Designing a minibinder for a Deinococcus helix-turn-helix protein

The target is an HTH cro/C1-type domain-containing protein from Deinococcus, possibly just one domain of it: MADNRVKEARETRGLTQPELHVAADIPLSTLQKIEQKRHSPTLDNALGIAEALGEPVERLFVRTSSRTRLKGQKALQEVPST

The starting design is an 83-residue minibinder: SHYYLDMPFDPSEADRKRIIALGEKVLANPNDPALIAEFKQLMKEVHAKIFPDDPKAVAEFNKMMDRMPRRKVKALIEYLLPQ

Structure prediction before any mutation:
Amino acid sequence: MADNRVKEARETRGLTQPELHVAADIPLSTLQKIEQKRHSPTLDNALGIAEALGEPVERLFVRTSSRTRLKGQKALQEVPST
Amino acid sequence: SHYYLDMPFDPSEADRKRIIALGEKVLANPNDPALIAEFKQLMKEVHAKIFPDDPKAVAEFNKMMDRMPRRKVKALIEYLLPQ
């Protein structure tokens, strides 16, 4: 599932998809698929969109927020560190 | 073959602390290209440790880091660090 708030954030700022894909430095078709929730973003795509919209990644991609990744707080899942 | 946003990135405690400390230095001095380059090297080093048996993933991550403009590096740090 590729749920996100990219379309809503873009429209709130009054940007078109052609304007955002240029500002985010990602292909237009990729942006369209992300907004249609058909693609999970790569890290590079997510960072480009977030920077272009002036929004944190975790606000745009709530279910994929990585703030917990660096904390290493996912004791319920895996302990892969060395 | 792509490094997706939801891929796990779970470094050791020691490496996590190194990333946070250097990331904070970059945010405090965002126009310092040497700090940006140091942060990129640290991320590549730590990622390679996590995936020692996946050279294609390591190469893709390294290429992404090498090509990443400063504005995206700043956004990456803000995403990774605790707020």
């Amino acid at each position: 599932m590729a749920d996100n708030r990219v379309k809503e954030a873009r429209e709130t700022r009054g940007l078109t998809q052609p304007e955002l894909h240029v500002a985010a430095d990602i292909p237009l078709s990729t942006l369209q698929k992300i907004e249609q929730k058909r693609h999970s973003p790569t890290l590079d795509n997510a960072l480009g969109i977030a920077e272009a919209l002036g929004e944190p990644v975790e606000r745009l991609f709530v279910r994929t927020s990585s703030r917990t990744r660096l904390k290493g707080q996912k004791a319920l899942q895996e302990v892969p560190s060395t | 073959s792509h490094y997706y946003l939801d891929m796990p990135f779970d470094p050791s405690e020691a490496d996590r602390k190194r990333i946070i400390a250097l990331g904070e230095k970059v945010l405090a001095n965002p126009n310092d290209p040497a700090l940006i380059a140091e942060f990129k090297q640290l991320m590549k080093e730590v990622h390679a440790k996590i995936f020692p048996d996946d050279p294609k993933a390591v190469a893709e991550f390294n290429k992404m880091m090498d090509r990443m403009p400063r504005r995206k590096v700043k956004a990456l740090i803000e995403y990774l660090l605790p707020q």

The site spans a target loop at S40 to T42, a helical face carrying L43, D44, L47 and E51, and the nearby V57, F61, R69 and L70. The binder meets it mainly with its N-terminal loop and fourth helix. All structures and outcomes here are model predictions, and experiments might show something different. Each variant is compared with the baseline, the best design so far. Substitutions are always in the binder.

We begin with F9Y and R71W. Binder F9 rests on target L70, and binder R71 forms a salt bridge with target E51. The variant ranks far lower and has no reliable pose. Tryptophan cannot pair charges with glutamate, and tyrosine brings a hydroxyl toward a nonpolar contact, so either could be responsible.

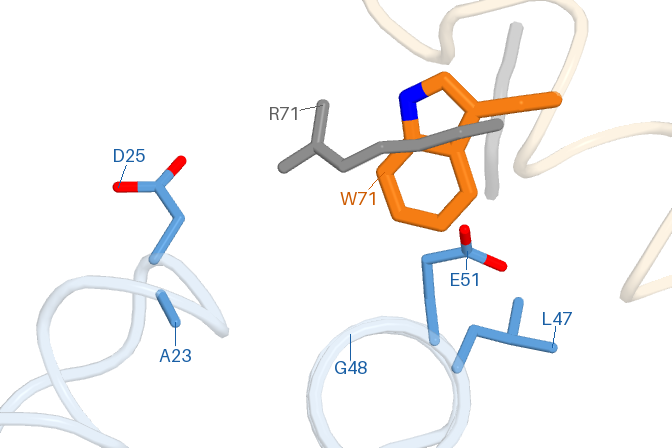
R71W near target L47, G48 and E51, with the old side chain gray, the new one orange and target residues blue. Here and below, any dashes link polar atoms that lie close in one sampled model; the discussion ignores those that don't recur across predictions.

Next come Y4K, F9L and M68Q. In the binder, Y4 lies against target S40, P41 and T42, F9 against L70, and M68 against L47. The combination is computed to be very unfavorable, and its placement is uncertain. Removing two rings and making a third side chain polar plausibly costs packing.

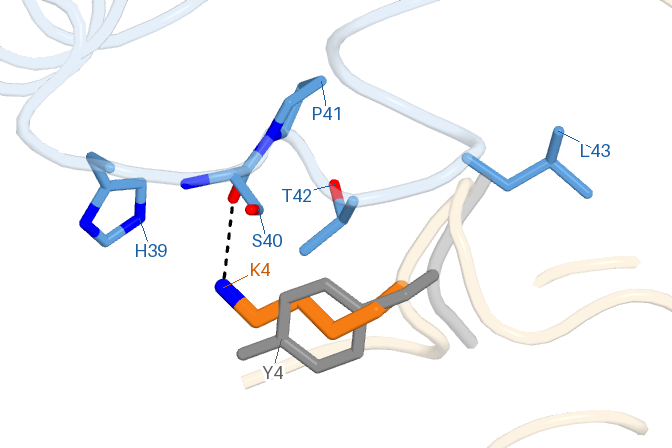
Y4K near target S40, P41 and T42.

The next variant combines D10E, Y79F and L81I. Binder Y79 contacts target V57, S65 and R69 and hydrogen bonds to the S66 backbone, while D10 and L81 only graze target R69 and L70, respectively. The ranking is essentially unchanged, and the baseline stays. F79 sits on target V57 and T68, I81 reaches target K71, and E10 has no lasting partner. New contacts elsewhere, including a salt bridge from binder E24 to target K71, may offset the lost hydroxyl, or the ring may be what matters at 79.

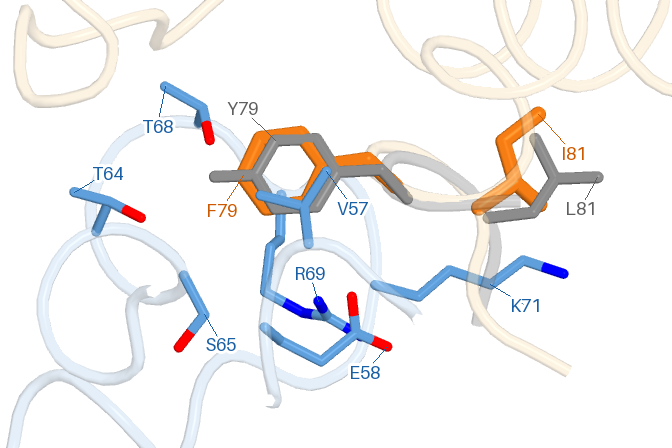
Y79F and L81I near target V57, T68, R69 and K71.

Now take R71E, Y79K and L80W. The original residues pair with target E51, cover target V57 and touch target L70, respectively. This variant is predicted to bind far worse, with no dependable pose. Glutamate facing E51 should be repelled, lysine is a poor cover for valine, and tryptophan needs extra room, but their effects cannot be separated.

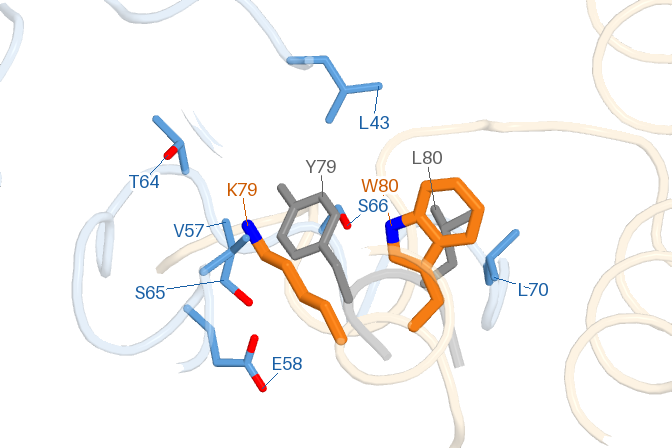
Y79K and L80W, overlaid on the baseline pose, near target V57, S66 and L70.

Y3F and L5I alter the N-terminal loop. Binder Y3 and L5 make backbone hydrogen bonds with target L43 and P41, respectively, and L5 also nestles among target A46, V57, F61 and T64. The modelled interaction gets much weaker, and no clear pose emerges. Isoleucine branches closer to the backbone than leucine and may fit this pocket poorly, though the lost tyrosine hydroxyl could also matter.

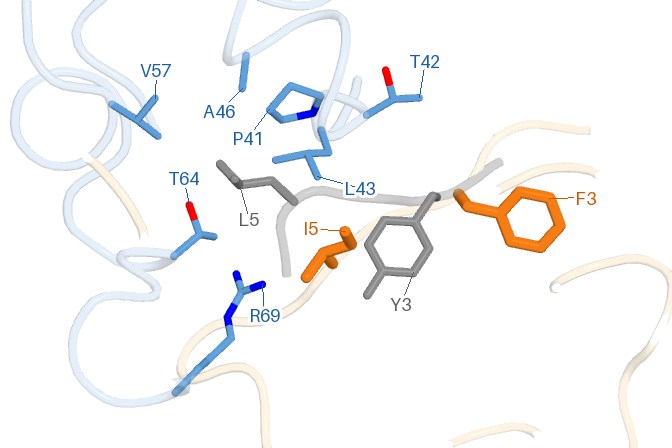
L5I and Y3F, overlaid on the baseline pose, near target P41, L43, A46 and V57.

Consider D10I, L76W and L80Y. Binder D10 brushes target R69, binder L76 lies on target L43 and L47, and binder L80 meets target L70. The variant ranks far lower and cannot be placed with confidence. Replacing both leucines with large rings may crowd the interface.

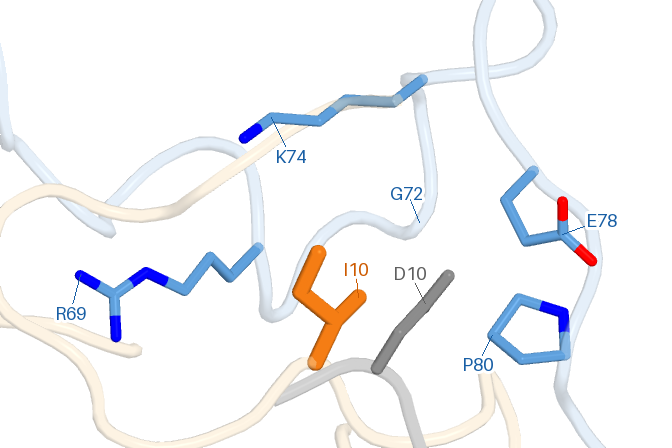
D10I, overlaid on the baseline pose, near target R69, K74 and E78.

F9Q and D10Y change neighboring residues, one resting on target L70 and the other just reaching target R69. The pair is computed to be strongly unfavorable, leaving the pose unresolved. Every variant so far that replaces F9 has fared badly, which suggests a role for its nonpolar ring, although it has never been changed alone.

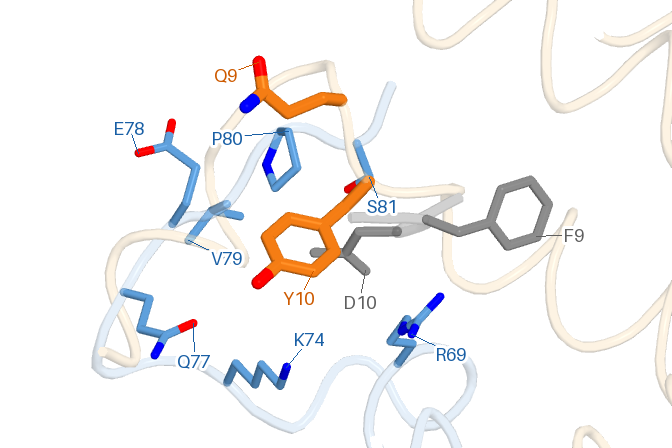
D10Y and F9Q, overlaid on the baseline pose, near target R69, K74 and E78.

Next are M7D and I50L. Binder M7 only grazes target R69, and I50, in the second helix, has no steady partner on the target. The variant is predicted to bind better and becomes the baseline. D7 lightly touches target T68, and L50 stays out of contact. The pose shifts, however: binder Y79 hydrogen bonds to target T68, L80 pairs its backbone with target L70, and P82 meets target K71. An acid may suit this arginine-rich stretch of the target, but the substituted residues' own contacts do not explain the gain.

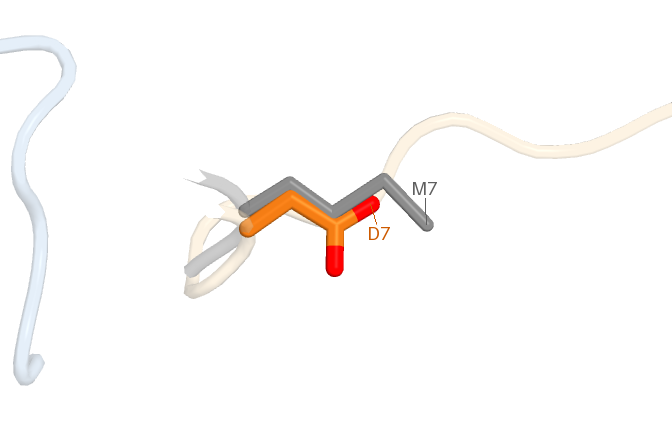
M7D, with no target residue close enough to be drawn.

On this baseline we examine D6K, F9L and R16Q. Binder D6 hydrogen bonds to the target M1 backbone. F9 pairs its backbone with target R67 and contacts T68 and L70, and binder R16 also touches L70. The modelled interaction gets far weaker, with no trustworthy pose. Losing the ring at 9 and adding positive charge near target arginines are both plausible causes.

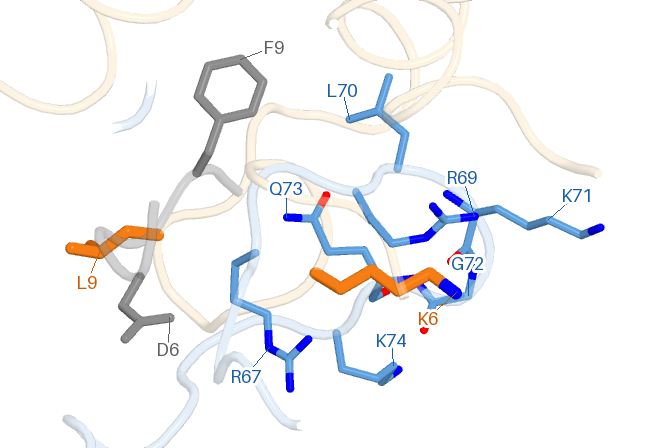
D6K and F9L, overlaid on the baseline pose, near target R67, R69 and L70.

M68S, R71N and L80I follow. Binder M68 rests on target L47, R71 is paired with target E51, and L80 both packs against and hydrogen bonds to target L70. The variant ranks lower. S68 loses contact, N71 touches E51 without a salt bridge, and I80 hardly reaches L70. Binder Y79 also loses target R69. These losses probably add up.

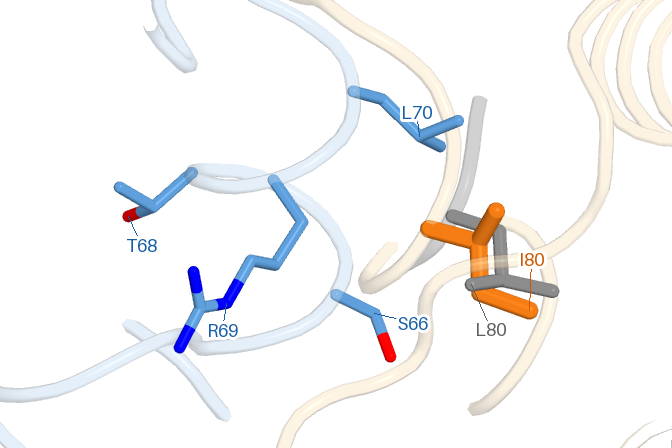
L80I near target T68, R69 and L70.

The next set is E24K, P52A and A75V. Binder E24 and P52 make no sustained target contact, while A75 just reaches target L47. The set is computed to be favorable and is carried forward. V75 now packs against target L47 and E51, although binder Y4 loses target S40. Valine plausibly fills space that alanine left open, but K24 and A52, still without target contacts, may contribute indirectly.

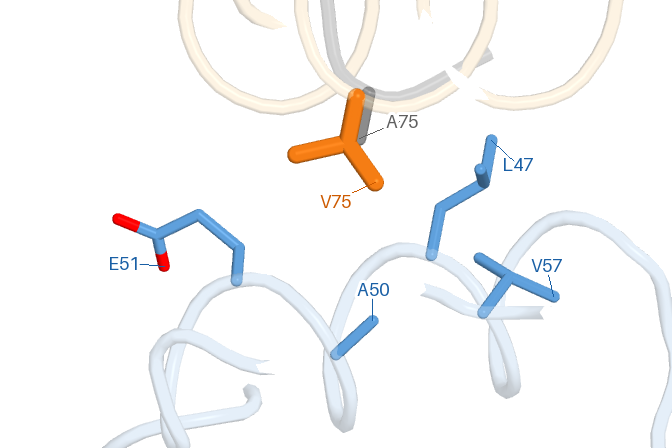
A75V near target L47, A50 and E51.

V75M and L76R act on the same patch, where binder V75 meets target L47 and E51 and binder L76 meets target L43 and L47. The variant is predicted to bind much worse and has no well-defined pose. Burying arginine against leucines is likely costly, and methionine may be too long for position 75.

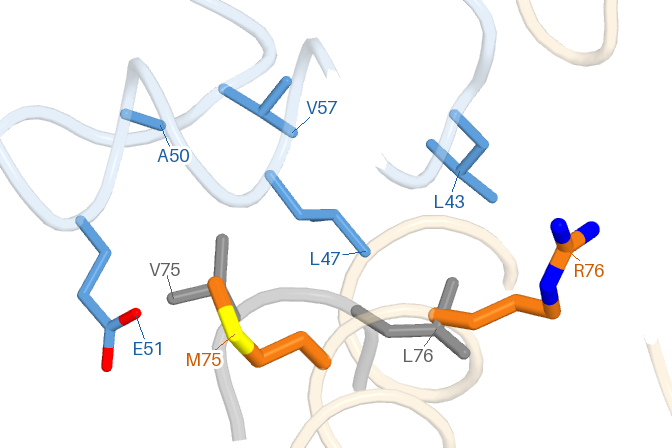
V75M and L76R near target L43, L47 and E51.

With D7E and V75F, the residues replaced are an aspartate skimming target R67 and T68 and the valine on target L47 and E51. The variant ranks far lower. E7 makes no steady contact, F75 touches target A50 and E51 but no longer L47, and binder Q83 loses its hydrogen bond to target E58. Together with the methionine variant, this suggests that 75 has room only for a compact side chain.

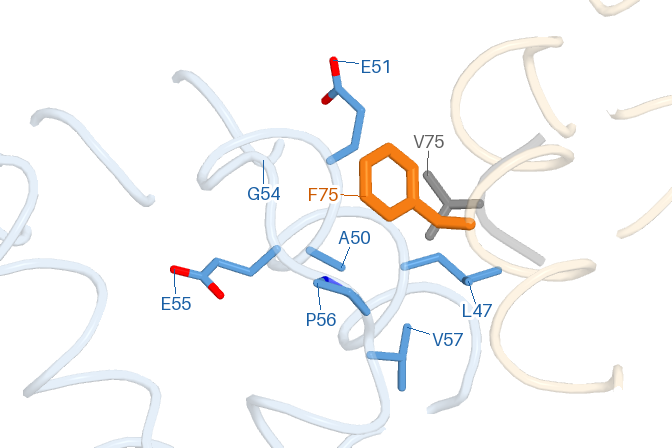
V75F near target L47, A50 and E51.

Now consider F9Y and Y79I. Binder F9 lies on target T68 and L70, and Y79 on target V57 and R69. The modelled interaction gets much weaker. The pose shifts, Y9 only brushes R69, and I79 keeps V57 alone. Binder Y4 regains target S40, but Q83 loses target E58. Isoleucine may lack the reach of a ring, though the change at 9 could equally be responsible.

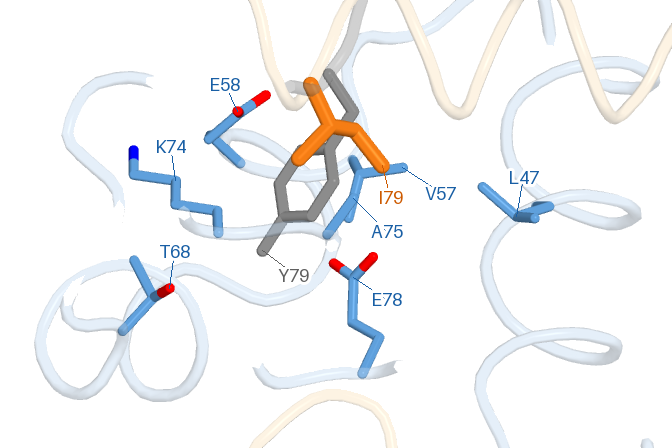
Y79I near target L47, V57 and T68.

D7Q and R71H replace the light contact with target R67 and T68 and the salt bridge to target E51. The pair is computed to be unfavorable. Q7 has no lasting contact, while H71 still touches and hydrogen bonds to E51. Histidine is mostly uncharged, so its bond may be a poor replacement for an ion pair, and losing the charge at 7 may also count.

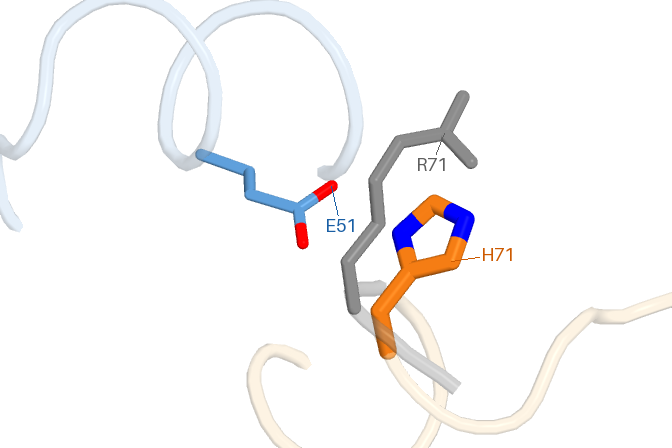
R71H beside target E51.

Next come F51Y and K72N. Binder F51 has no steady target contact, whereas K72 forms a salt bridge with target D44 and touches L47 and G48. The variant ranks higher and becomes the baseline. N72 retains only L47, and Y51 still has no target partner, so the contacts do not explain the improvement. Exposed salt bridges often contribute little, and this one appears dispensable.

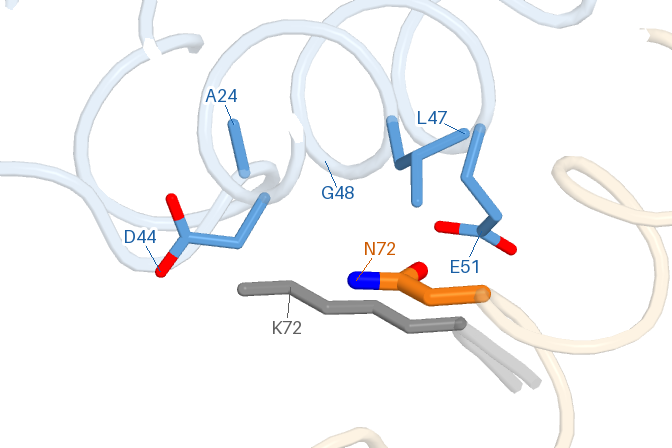
K72N near target D44, L47 and G48.

D7F and R67K change a binder aspartate that grazes target T68 and a binder arginine with no stable target contact. The variant is predicted to bind worse. F7 packs on target L43 and T68 and bonds to T68 through its backbone, K67 brushes target D44, and binder D6 and P8 engage target R67. Meanwhile binder H2, Y3 and L5 lose their packing on target T42, L43 and P41. The new contacts seem to come at the expense of more valuable ones.

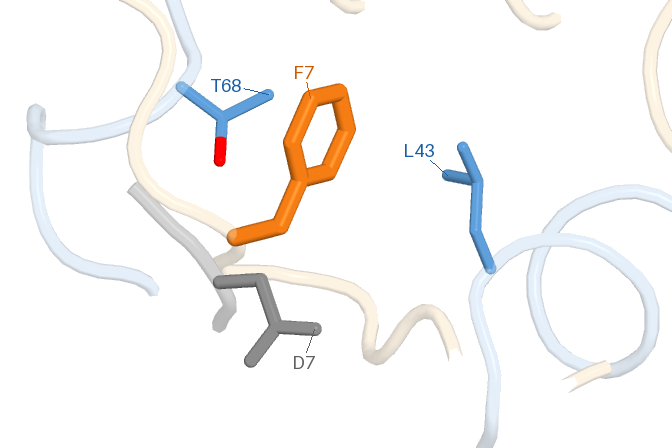
D7F near target L43 and T68.

In D6T and R16E, the aspartate being replaced bonds to the target M1 backbone, and the arginine now rests on target L76. The ranking stays about level, and the baseline is retained. T6 skims target T64, and E16 contacts target L70. Tolerance of a charge reversal suggests that 16 does not depend on a positive charge.

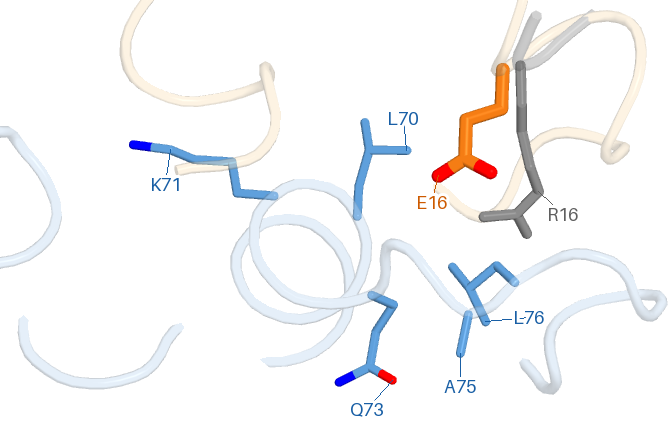
R16E near target L70, K71 and L76.

P8F, D10A and Y79R involve two binder loop residues without steady contacts, and the tyrosine that covers target V57, T68 and R69 and bonds to R69 through its backbone. The variant ranks far lower, without a credible pose. Arginine is probably ill suited to a spot between a valine and another arginine, and removing the proline may loosen the loop.

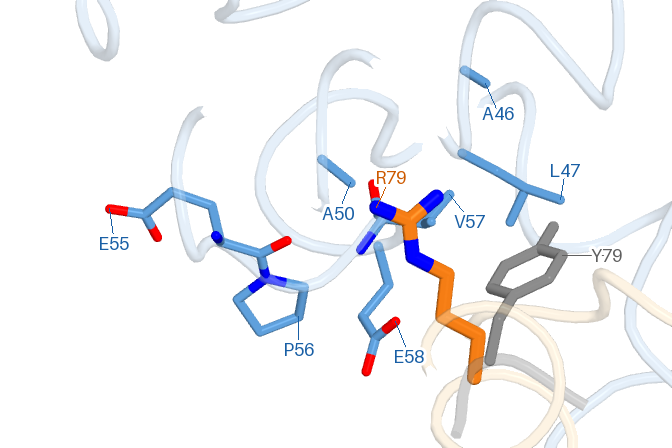
Y79R, overlaid on the baseline pose, near target L47, A50 and V57.

The best design carries M7D, E24K, I50L, F51Y, P52A, K72N and A75V. It ranks far higher than the start, and its interface is predicted with confidence: SHYYLDDPFDPSEADRKRIIALGKKVLANPNDPALIAEFKQLMKEVHAKLYADDPKAVAEFNKMMDRMPRRNVKVLIEYLLPQ

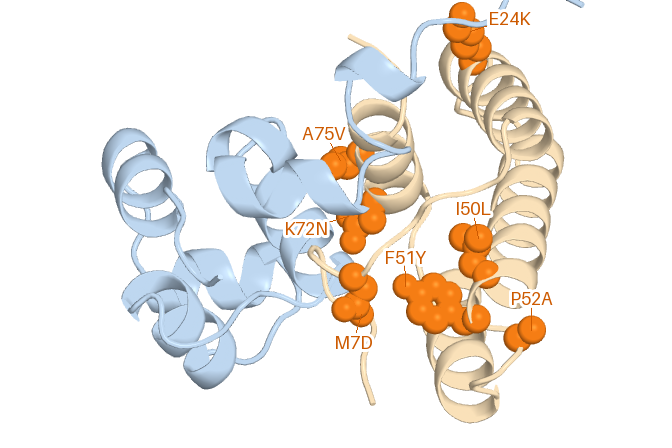
The final complex, with the target pale blue, the binder pale orange and side chains that differ from the start as orange spheres.

What does this target want from a binder? Since substitutions came in groups, preferences at single positions remain inferences. The predictions favor an N-terminal loop whose Y3 and L5 pair backbones with target L43 and P41, with leucine at 5 reaching A46, V57 and F61. They favor nonpolar cover for target L43 and L47 from binder M64, M68, a compact V75 and L76. Arginine suits binder position 71, opposite target E51, whereas 72 needs no charge. An aromatic ring suits 79, over target V57, and leucine suits 80, against target L70. Aspartate at 7 and phenylalanine at 9 are worth keeping, although neither holds a steady contact in the final model.

The predictions argue against bulky side chains at binder positions 75, 76 and 80, positive charge at 76 or 79, losing the arginine at 71, and added contacts that cost the N-terminal loop its packing.